Student: What is the target, and where does the binder sit on it?

Tutor: It is Enhancer of rudimentary homolog, a small conserved protein. The site is mostly helical, with a short stretch of loop, and mixes aromatic, aliphatic and charged side chains.

Student: The target sequence is MSHTILLVQPTKRPEGRTYADYESVNECMEGICKMYEEHLKRMDHISPSITYGISQLFDFIDDLADLSCLVYRADIQTYQPYDKDWIKEKIYVLLCWQAQQARK
The starting binder, a nanobody, is QVKLQESGGGLVQPGGSLRLSCASSVPISSFNAMGWYRQAPGKQRELVAGIDDKGRTVYADSVKGRFTISRDDAKNTVFLQMNSLTTEDTAVYYCNALLGVLSNGEVYWGQGTQVTVSS

Backbone model:
């Protein structure tokens, strides 16, 4: 388990910066998916459910002014920063793994 | 039935190149993303590269700058160009395709193709 801090800046305005923390990288990636789902709900108050493809999620990530995370590395006892490209890679892996589990 | 078939693997010397192909029995435009994974003996399967339906790519750090994923929708095929190969790249390479997202998604895998980098 690697404590992970997510840093989000939705627009160019720095006062909109926020953060969240998670117990693991996978929980952080799930948190990003939920953040996008909440964004979709604000845009469509009528629909009881939402569906989206990975490319719509990546569009959302690309449109954020900044998105990064800090992942605790026990071997060097510090947090390592990672950018949007790394985050997209981990989301791809997470979604693929979740699809495999659902086939049970 | 979705079928994915890899080809292009083989034996290559360090510093060499290989190009893998993954042919799909259905239009690849129907998938949200496709990608390449690899598994070396005694290791977990790991993502190498992915490409989404808009052509955006992701790469593992260990292959950035050496490998290039691409797609050709007309041929229903995804490619992995592998340059500057090292012995660390020796693995079975698997193509996959992702349909849907979250717990409602489906993933399809090919049978794998062996890549061996040895002098």
């Amino acid at each position: 388990m690697s404590h992970t801090i997510l840093l989000v800046q939705p627009t160019k305005r720095p006062e909109g910066r926020t953060y969240a923390d998670y117990e693991s990288v996978n929980e952080c990636m799930e948190g990003i998916c939920k953040m996008y789902e909440e964004h979709l709900k604000r845009m469509d108050h009528i629909s009881p459910s939402i569906t989206y493809g990975i490319s719509q999620l990546f569009d959302f990530i690309d449109d954020l002014a900044d998105l990064s995370c800090l992942v605790y590395r026990a071997d060097i006892q510090t947090y390592q920063p990672y950018d949007k490209d790394w985050i997209k890679e981990k989301i791809y892996v997470l979604l693929c793994w979740q699809a495999q589990q659902a086939r049970k | 039935q979705v079928k994915l078939q890899e080809s292009g693997g083989g034996l290559v010397q360090p510093g060499g190149s290989l190009r893998l192909s993954c042919a799909s029995s259905v239009p690849i435009s129907s998938f949200n993303a496709m990608g390449w994974y690899r598994q070396a003996p005694g290791k977990q399967r790991e993502l190498v590269a992915g490409i989404d339906d808009k052509g955006r790519t992701v790469y593992a750090d260990s292959v950035k700058g050496r490998f290039t994923i691409s797609r050709d929708d007309a041929k229903n095929t995804v490619f992995l160009q592998m340059n500057s190969l090292t012995t660390e790249d020796t693995a079975v390479y698997y193509c996959n395709a992702l349909l849907g997202v979250l717990s409602n998604g489906e993933v399809y895998w090919g049978q794998g193709t062996q890549v061996t980098v040895s002098s």

Tutor: Numbering runs sequentially along each chain, without an antibody scheme. All structures here are computed, and so is every outcome judged from their interfaces; nothing is measured. Each round mutates the incumbent, the best design so far.

Student: Assume R56I+N96V were introduced. Is binding predicted to drop?

Tutor: Yes, steeply. The binder's Arg56, in CDR2, forms salt bridges with the target's Asp59 and Asp62, while its Asn96, in CDR3, hydrogen-bonds to the target's Tyr92. Hydrophobic replacements can do neither. The variant has no reliable pose, and the blame can't be divided.

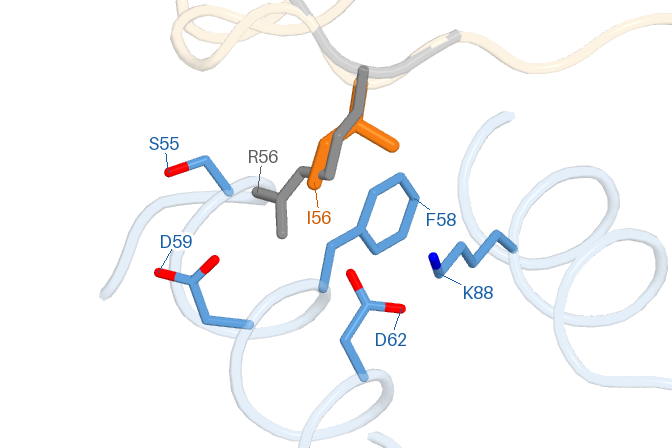
R56I laid onto the earlier pose near target Ser55, Phe58, Asp59 and Asp62, with the old side chain gray, the new one orange and target residues blue. Only one of the repeated predictions is pictured each time, with dashes for its possible hydrogen bonds; the text goes by what most predictions agree on, which may be fewer bonds.

Student: Determine whether predicted binding rises after K54N+S103M.

Tutor: No, it falls. Neutral asparagine can't keep the salt bridge from the binder's CDR2 Lys54 to the target's Asp59, which may matter. But Ser103, in CDR3, changes too, having only grazed the target's Ala102, and the new pose is too uncertain to read.

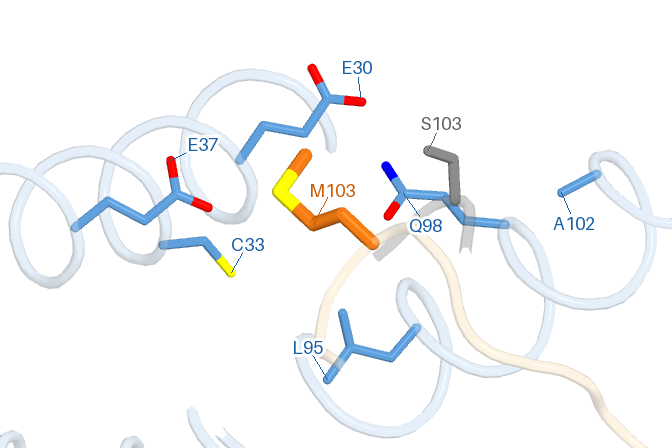
S103M near target Cys33, Glu37, Leu95 and Ala102.

Student: Is D52T something I'd regret ordering, binding-wise?

Tutor: Not really; predicted binding is about level. The binder's Asp52, in CDR2, hardly meets the target. Threonine rests against the target's Ile54 and Phe58 and hydrogen-bonds to its Ser55. Losses elsewhere, including contacts with the target's Tyr92, may offset that. The incumbent stays.

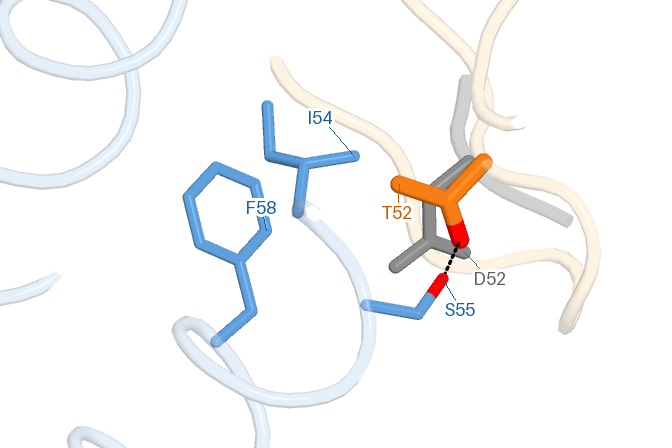
D52T beside target Ile54, Ser55 and Phe58.

Student: What's your verdict on L102P: a help, a hindrance, or neither?

Tutor: A predicted hindrance. The binder's Leu102, in CDR3, leans on the target's Tyr52. Proline keeps that contact and adds the target's Leu95, so the contacts don't explain the decline. Perhaps its rigid ring constrains the loop awkwardly.

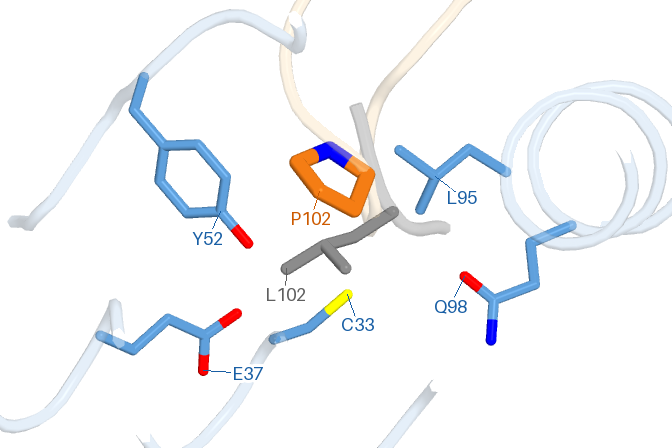
L102P near target Tyr52 and Leu95.

Student: Is the binder worse after N32Y+S103R than the incumbent?

Tutor: Yes, it's predicted to be much worse. The binder's Asn32, in CDR1, only skims the target's Gly53 and Ile54, and its Ser103 is similarly peripheral. Both become much larger, so crowding is possible, but there is no dependable pose to check.

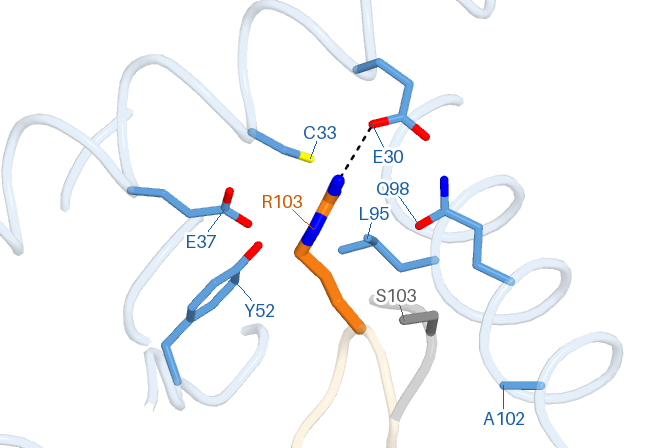
S103R near target Glu30, Glu37 and Ala102.

Student: Suppose we introduce M34Y+R56A. Does predicted binding drop?

Tutor: Yes, sharply, and the placement becomes uncertain. Alanine removes the salt bridges of the binder's Arg56. Its Met34, in CDR1, bonds to the target's Tyr92 through the backbone, which a bulky tyrosine might shift. Either could be responsible.

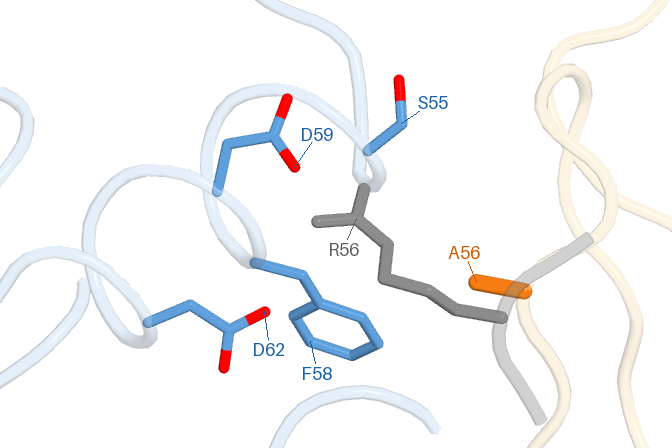
R56A near target Ser55, Phe58, Asp59 and Asp62.

Student: Does binding rise after G50K+V101I?

Tutor: No, the prediction falls a long way. The binder's Gly50, in CDR2, lies just off the target's Tyr92, and its CDR3 Val101 nestles against the target's Tyr52, Gly53 and Ile54. A charge beside that aromatic surface may be costly, though no trustworthy pose shows it and isoleucine could contribute.

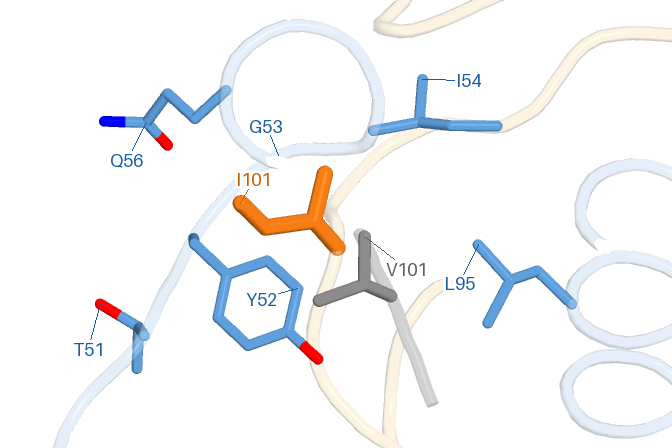
V101I laid onto the earlier pose near target Tyr52, Gly53 and Ile54.

Student: Would I regret ordering N32T?

Tutor: Not really; expected binding hardly changes. Threonine turns a marginal CDR1 contact into a hydrogen bond with the backbone of the target's Ile54. Meanwhile the binder's Asn96 loses its bond to the target's Tyr92, which looks like an even trade.

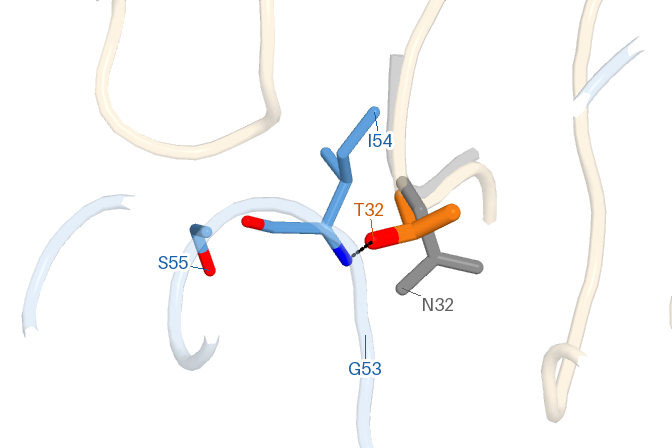
N32T beside target Gly53, Ile54 and Ser55.

Student: Is V101S a help, a hindrance, or neither?

Tutor: Neither, by prediction. The smaller, polar serine keeps the target's Tyr52, leaves its Gly53 and Ile54, and reaches its Thr51. The binder's Asn32 gains backbone partners in the target's Ile54 and Ser55, while its Asn96 again loses its hydrogen bond. Valine seems dispensable here.

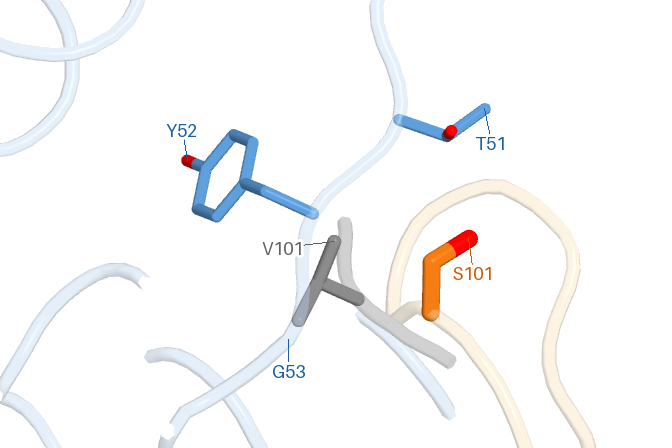
V101S near target Thr51, Tyr52 and Gly53, with the old binder laid onto the new pose.

Student: Is V101I+V107S a worse binder than the incumbent?

Tutor: Yes, far worse in the model, with no credible pose. The binder's Val107, in CDR3, covers the target's Cys96, Ala99 and Gln100, and serine offers less nonpolar surface to that helix. However, V101I has now appeared in both this pair and another poor one, so it is also suspect.

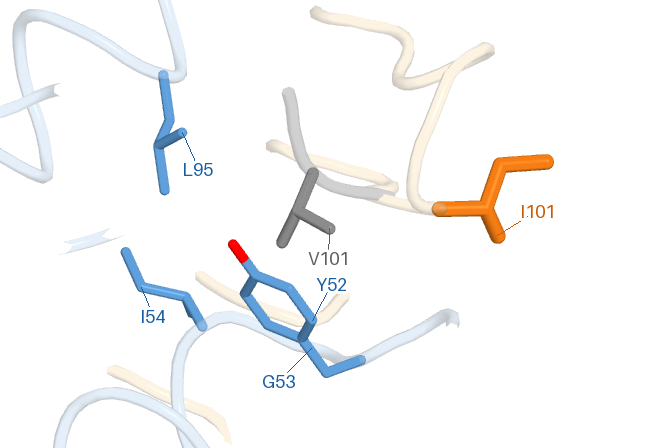
V101I laid onto the earlier pose near target Tyr52, Gly53, Ile54 and Leu95.

Student: Assume L102I+S103Y were introduced. Is binding predicted to drop?

Tutor: No, it's predicted to rise, and this becomes the incumbent. Where leucine met only the target's Tyr52, the binder's Ile102 also contacts Gly53 and Leu95 there, and pairs backbone to backbone with Tyr52. The binder's Tyr103 reaches the target's Glu37, lying against it and hydrogen-bonding as the short serine did not. Both look useful, but neither is tested alone.

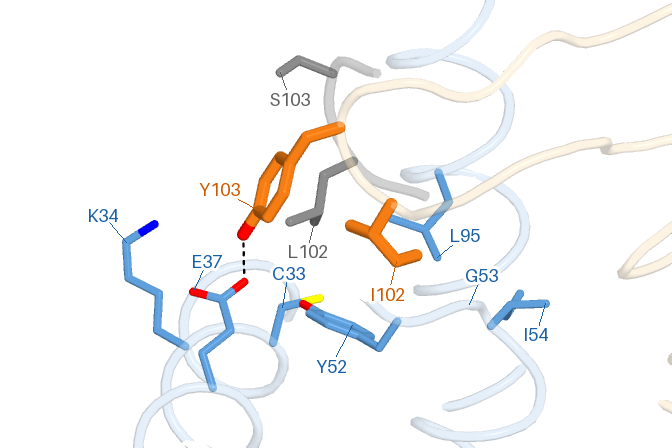
L102I+S103Y among target Glu37, Tyr52, Gly53 and Leu95.

Student: Determine whether binding rises after R56S+V101S.

Tutor: No, it's computed to fall heavily. The binder's Ser56 makes no steady contact, giving up arginine's hold on the target's Ser55, Phe58, Asp59 and Asp62. Its Ser101 slips from the target's Tyr52 to Thr51. V101S was harmless earlier, which points toward the arginine loss, although the surrounding loop has since changed.

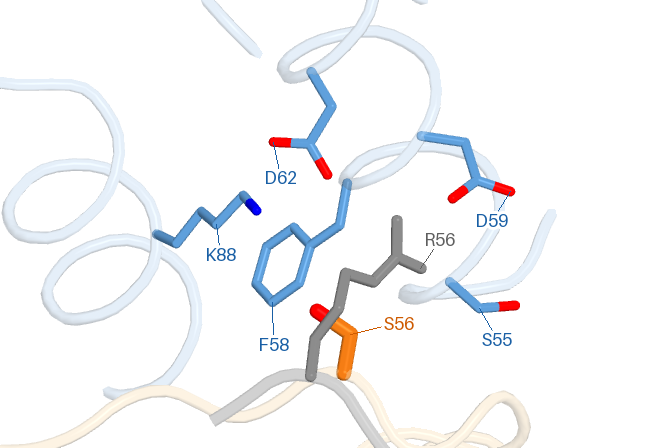
R56S near target Ser55, Phe58, Asp59 and Asp62.

Student: Is K54W an order I'd regret?

Tutor: Probably; predicted binding gets much worse. Tryptophan lies against the target's Ser55 and Asp59 but can't replace lysine's salt bridge to Asp59. With this single mutation, the likely lesson is that bulk is a poor substitute for positive charge here.

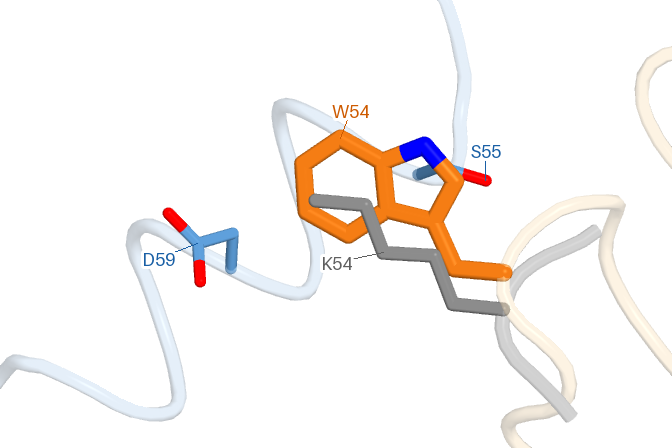
K54W beside target Ser55 and Asp59.

Student: Could you give me your verdict on N32R+Y59P?

Tutor: A large predicted hindrance, with the pose unresolved. The binder's Asn32 and its CDR2 Tyr59 only brush the target, at Ile54 and Glu89 respectively, so lost contacts explain little. Proline might disturb the nanobody's strand, or arginine might not fit.

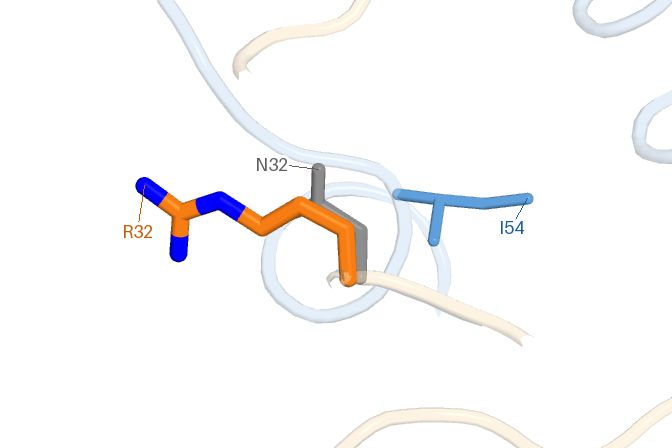
N32R near target Ile54.

Student: Is the binder worse after D52T+R56S than the incumbent?

Tutor: No, it's predicted to bind far better, and both mutations carry forward. The binder's Thr52 settles against the target's Ile54 and Phe58 and hydrogen-bonds to its Ser55, where aspartate made only faint contact. The binder's Ser56 drops the salt bridges and just grazes the target's Phe58, while its Val58 gains contact with that ring. D52T was neutral with arginine present, so the positions seem coupled; perhaps a smaller neighbor lets CDR2 seat better.

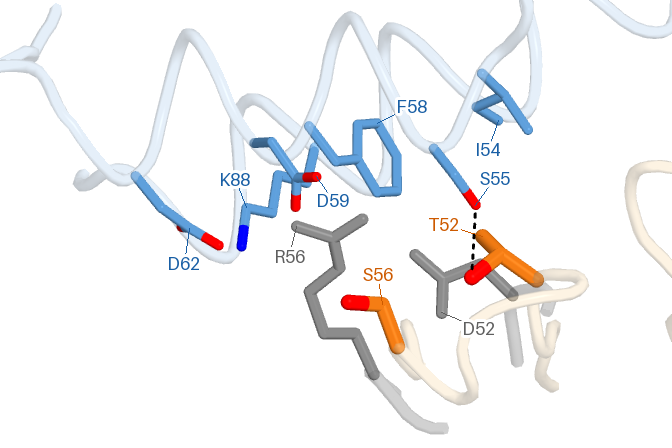
D52T+R56S near target Ile54, Ser55, Phe58, Asp59 and Asp62.

Student: Say we introduce S56D+L98V. Is a drop predicted?

Tutor: Yes. The binder's Asp56 touches the target's Phe58 but brings negative charge near its Asp59 and Asp62, and the binder's Thr52 loses its hydrogen bond. Position 98, in CDR3, stays marginal near the target's Ala99. Repulsion is the likelier cause, though it isn't isolated.

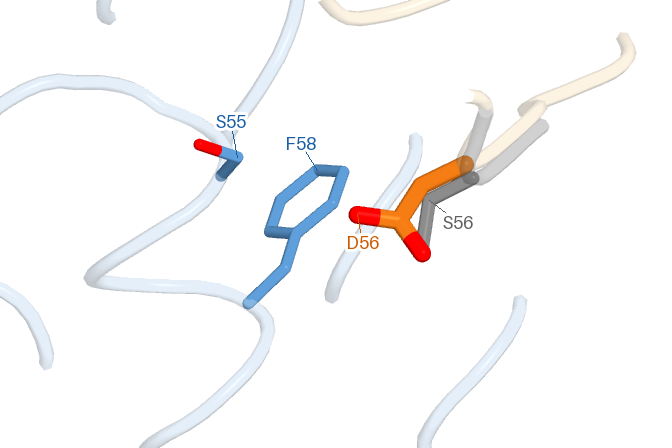
S56D beside target Ser55 and Phe58.

Student: Does predicted binding rise after T52D?

Tutor: No, it falls sharply. Aspartate still touches the target's Ser55 but loses threonine's hydrogen bond and its contacts with the target's Ile54 and Phe58. This reversal isolates Thr52 as important when the binder has Ser56, probably because its methyl and hydroxyl suit this partly nonpolar patch.

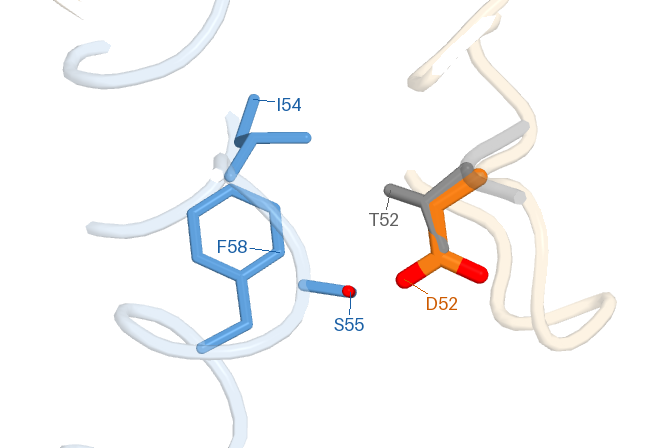
T52D beside target Ile54, Ser55 and Phe58.

Student: Would I regret ordering G50S+V101P?

Tutor: Not really; modelled binding is about the same, and the incumbent stays. The binder's Ser50 reaches the target's Tyr92, which glycine scarcely did, while its Pro101 loosens contact with the target's Thr51 and Tyr52. A gain and a loss may cancel.

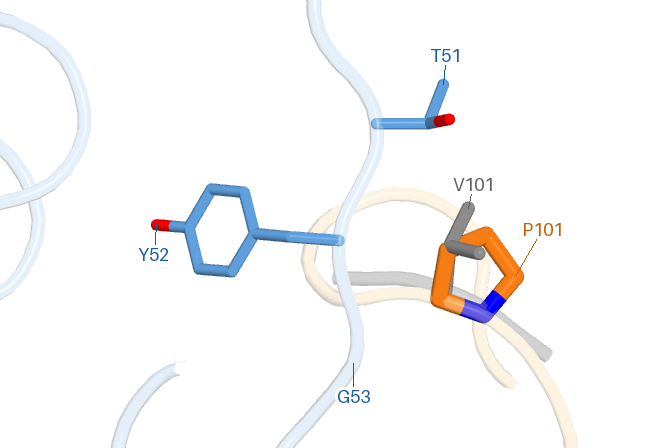
V101P near target Thr51, Tyr52 and Gly53.

Student: And G50M: a help, a hindrance, or neither?

Tutor: A predicted help, and the new incumbent. Methionine contacts both the target's Phe58 and Tyr92, apparently filling space that glycine left empty. The binder's framework Tyr37 also shifts from the target's Cys96 to its Tyr92 and Val93. A flexible, uncharged chain plausibly suits these rings better than lysine would.

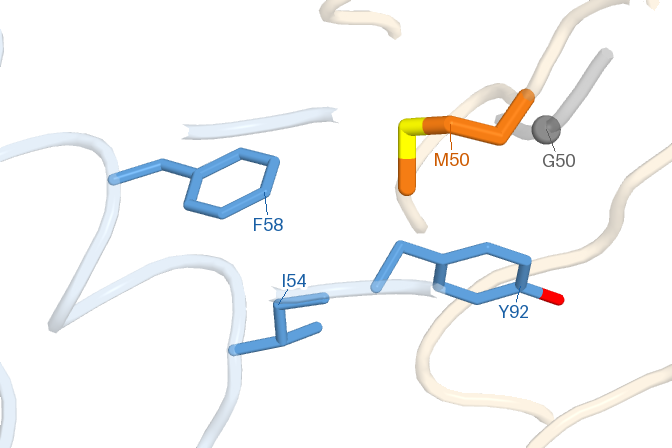
G50M near target Ile54, Phe58 and Tyr92.

Student: Which design is best overall?

Tutor: That one, carrying G50M+D52T+R56S+L102I+S103Y. It is predicted to bind far better than the start, with a confidently modelled interface.
Its sequence is QVKLQESGGGLVQPGGSLRLSCASSVPISSFNAMGWYRQAPGKQRELVAMITDKGSTVYADSVKGRFTISRDDAKNTVFLQMNSLTTEDTAVYYCNALLGVIYNGEVYWGQGTQVTVSS

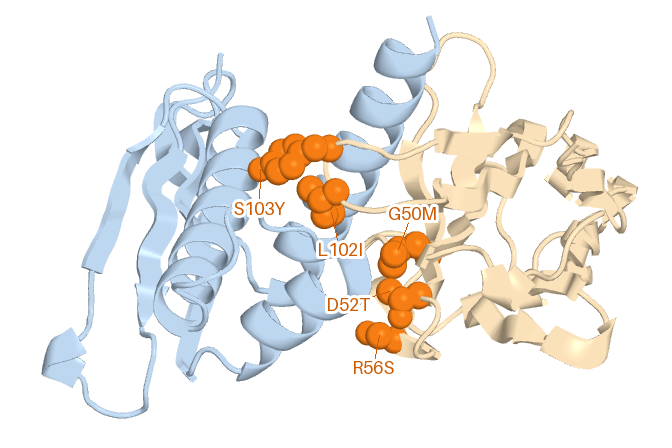
The final complex, with the target pale blue, the binder pale orange and side chains that differ from the start as orange spheres.

Student: So what does this target want from a binder?

Tutor: The predictions favor nonpolar cover for the target's Tyr92 and Phe58. The binder's Met50 spans both, while Ala33, Tyr37, Leu47, Asn96 and Leu98 gather around the tyrosine. In CDR2, they favor threonine at 52 paired with a small, neutral serine at 56, and a positive Lys54 facing the target's Asp59.

In CDR3, they favor hydrophobic Ile102 against the target's Tyr52 and Leu95, together with Tyr103, whose hydroxyl reaches the target's Glu37. The binder's Val107 stays against the helix bearing the target's Cys96 and Ala99. Binder positions 32 and 101 tolerate threonine and serine respectively, at least in the starting design.

On the binder, they argue against tryptophan at 54, proline at 102, and aspartate at 52 once Arg56 is gone. Negative charge at 56, lysine at 50, large residues at 32 and isoleucine at 101 also merit caution, though each appears only alongside another mutation.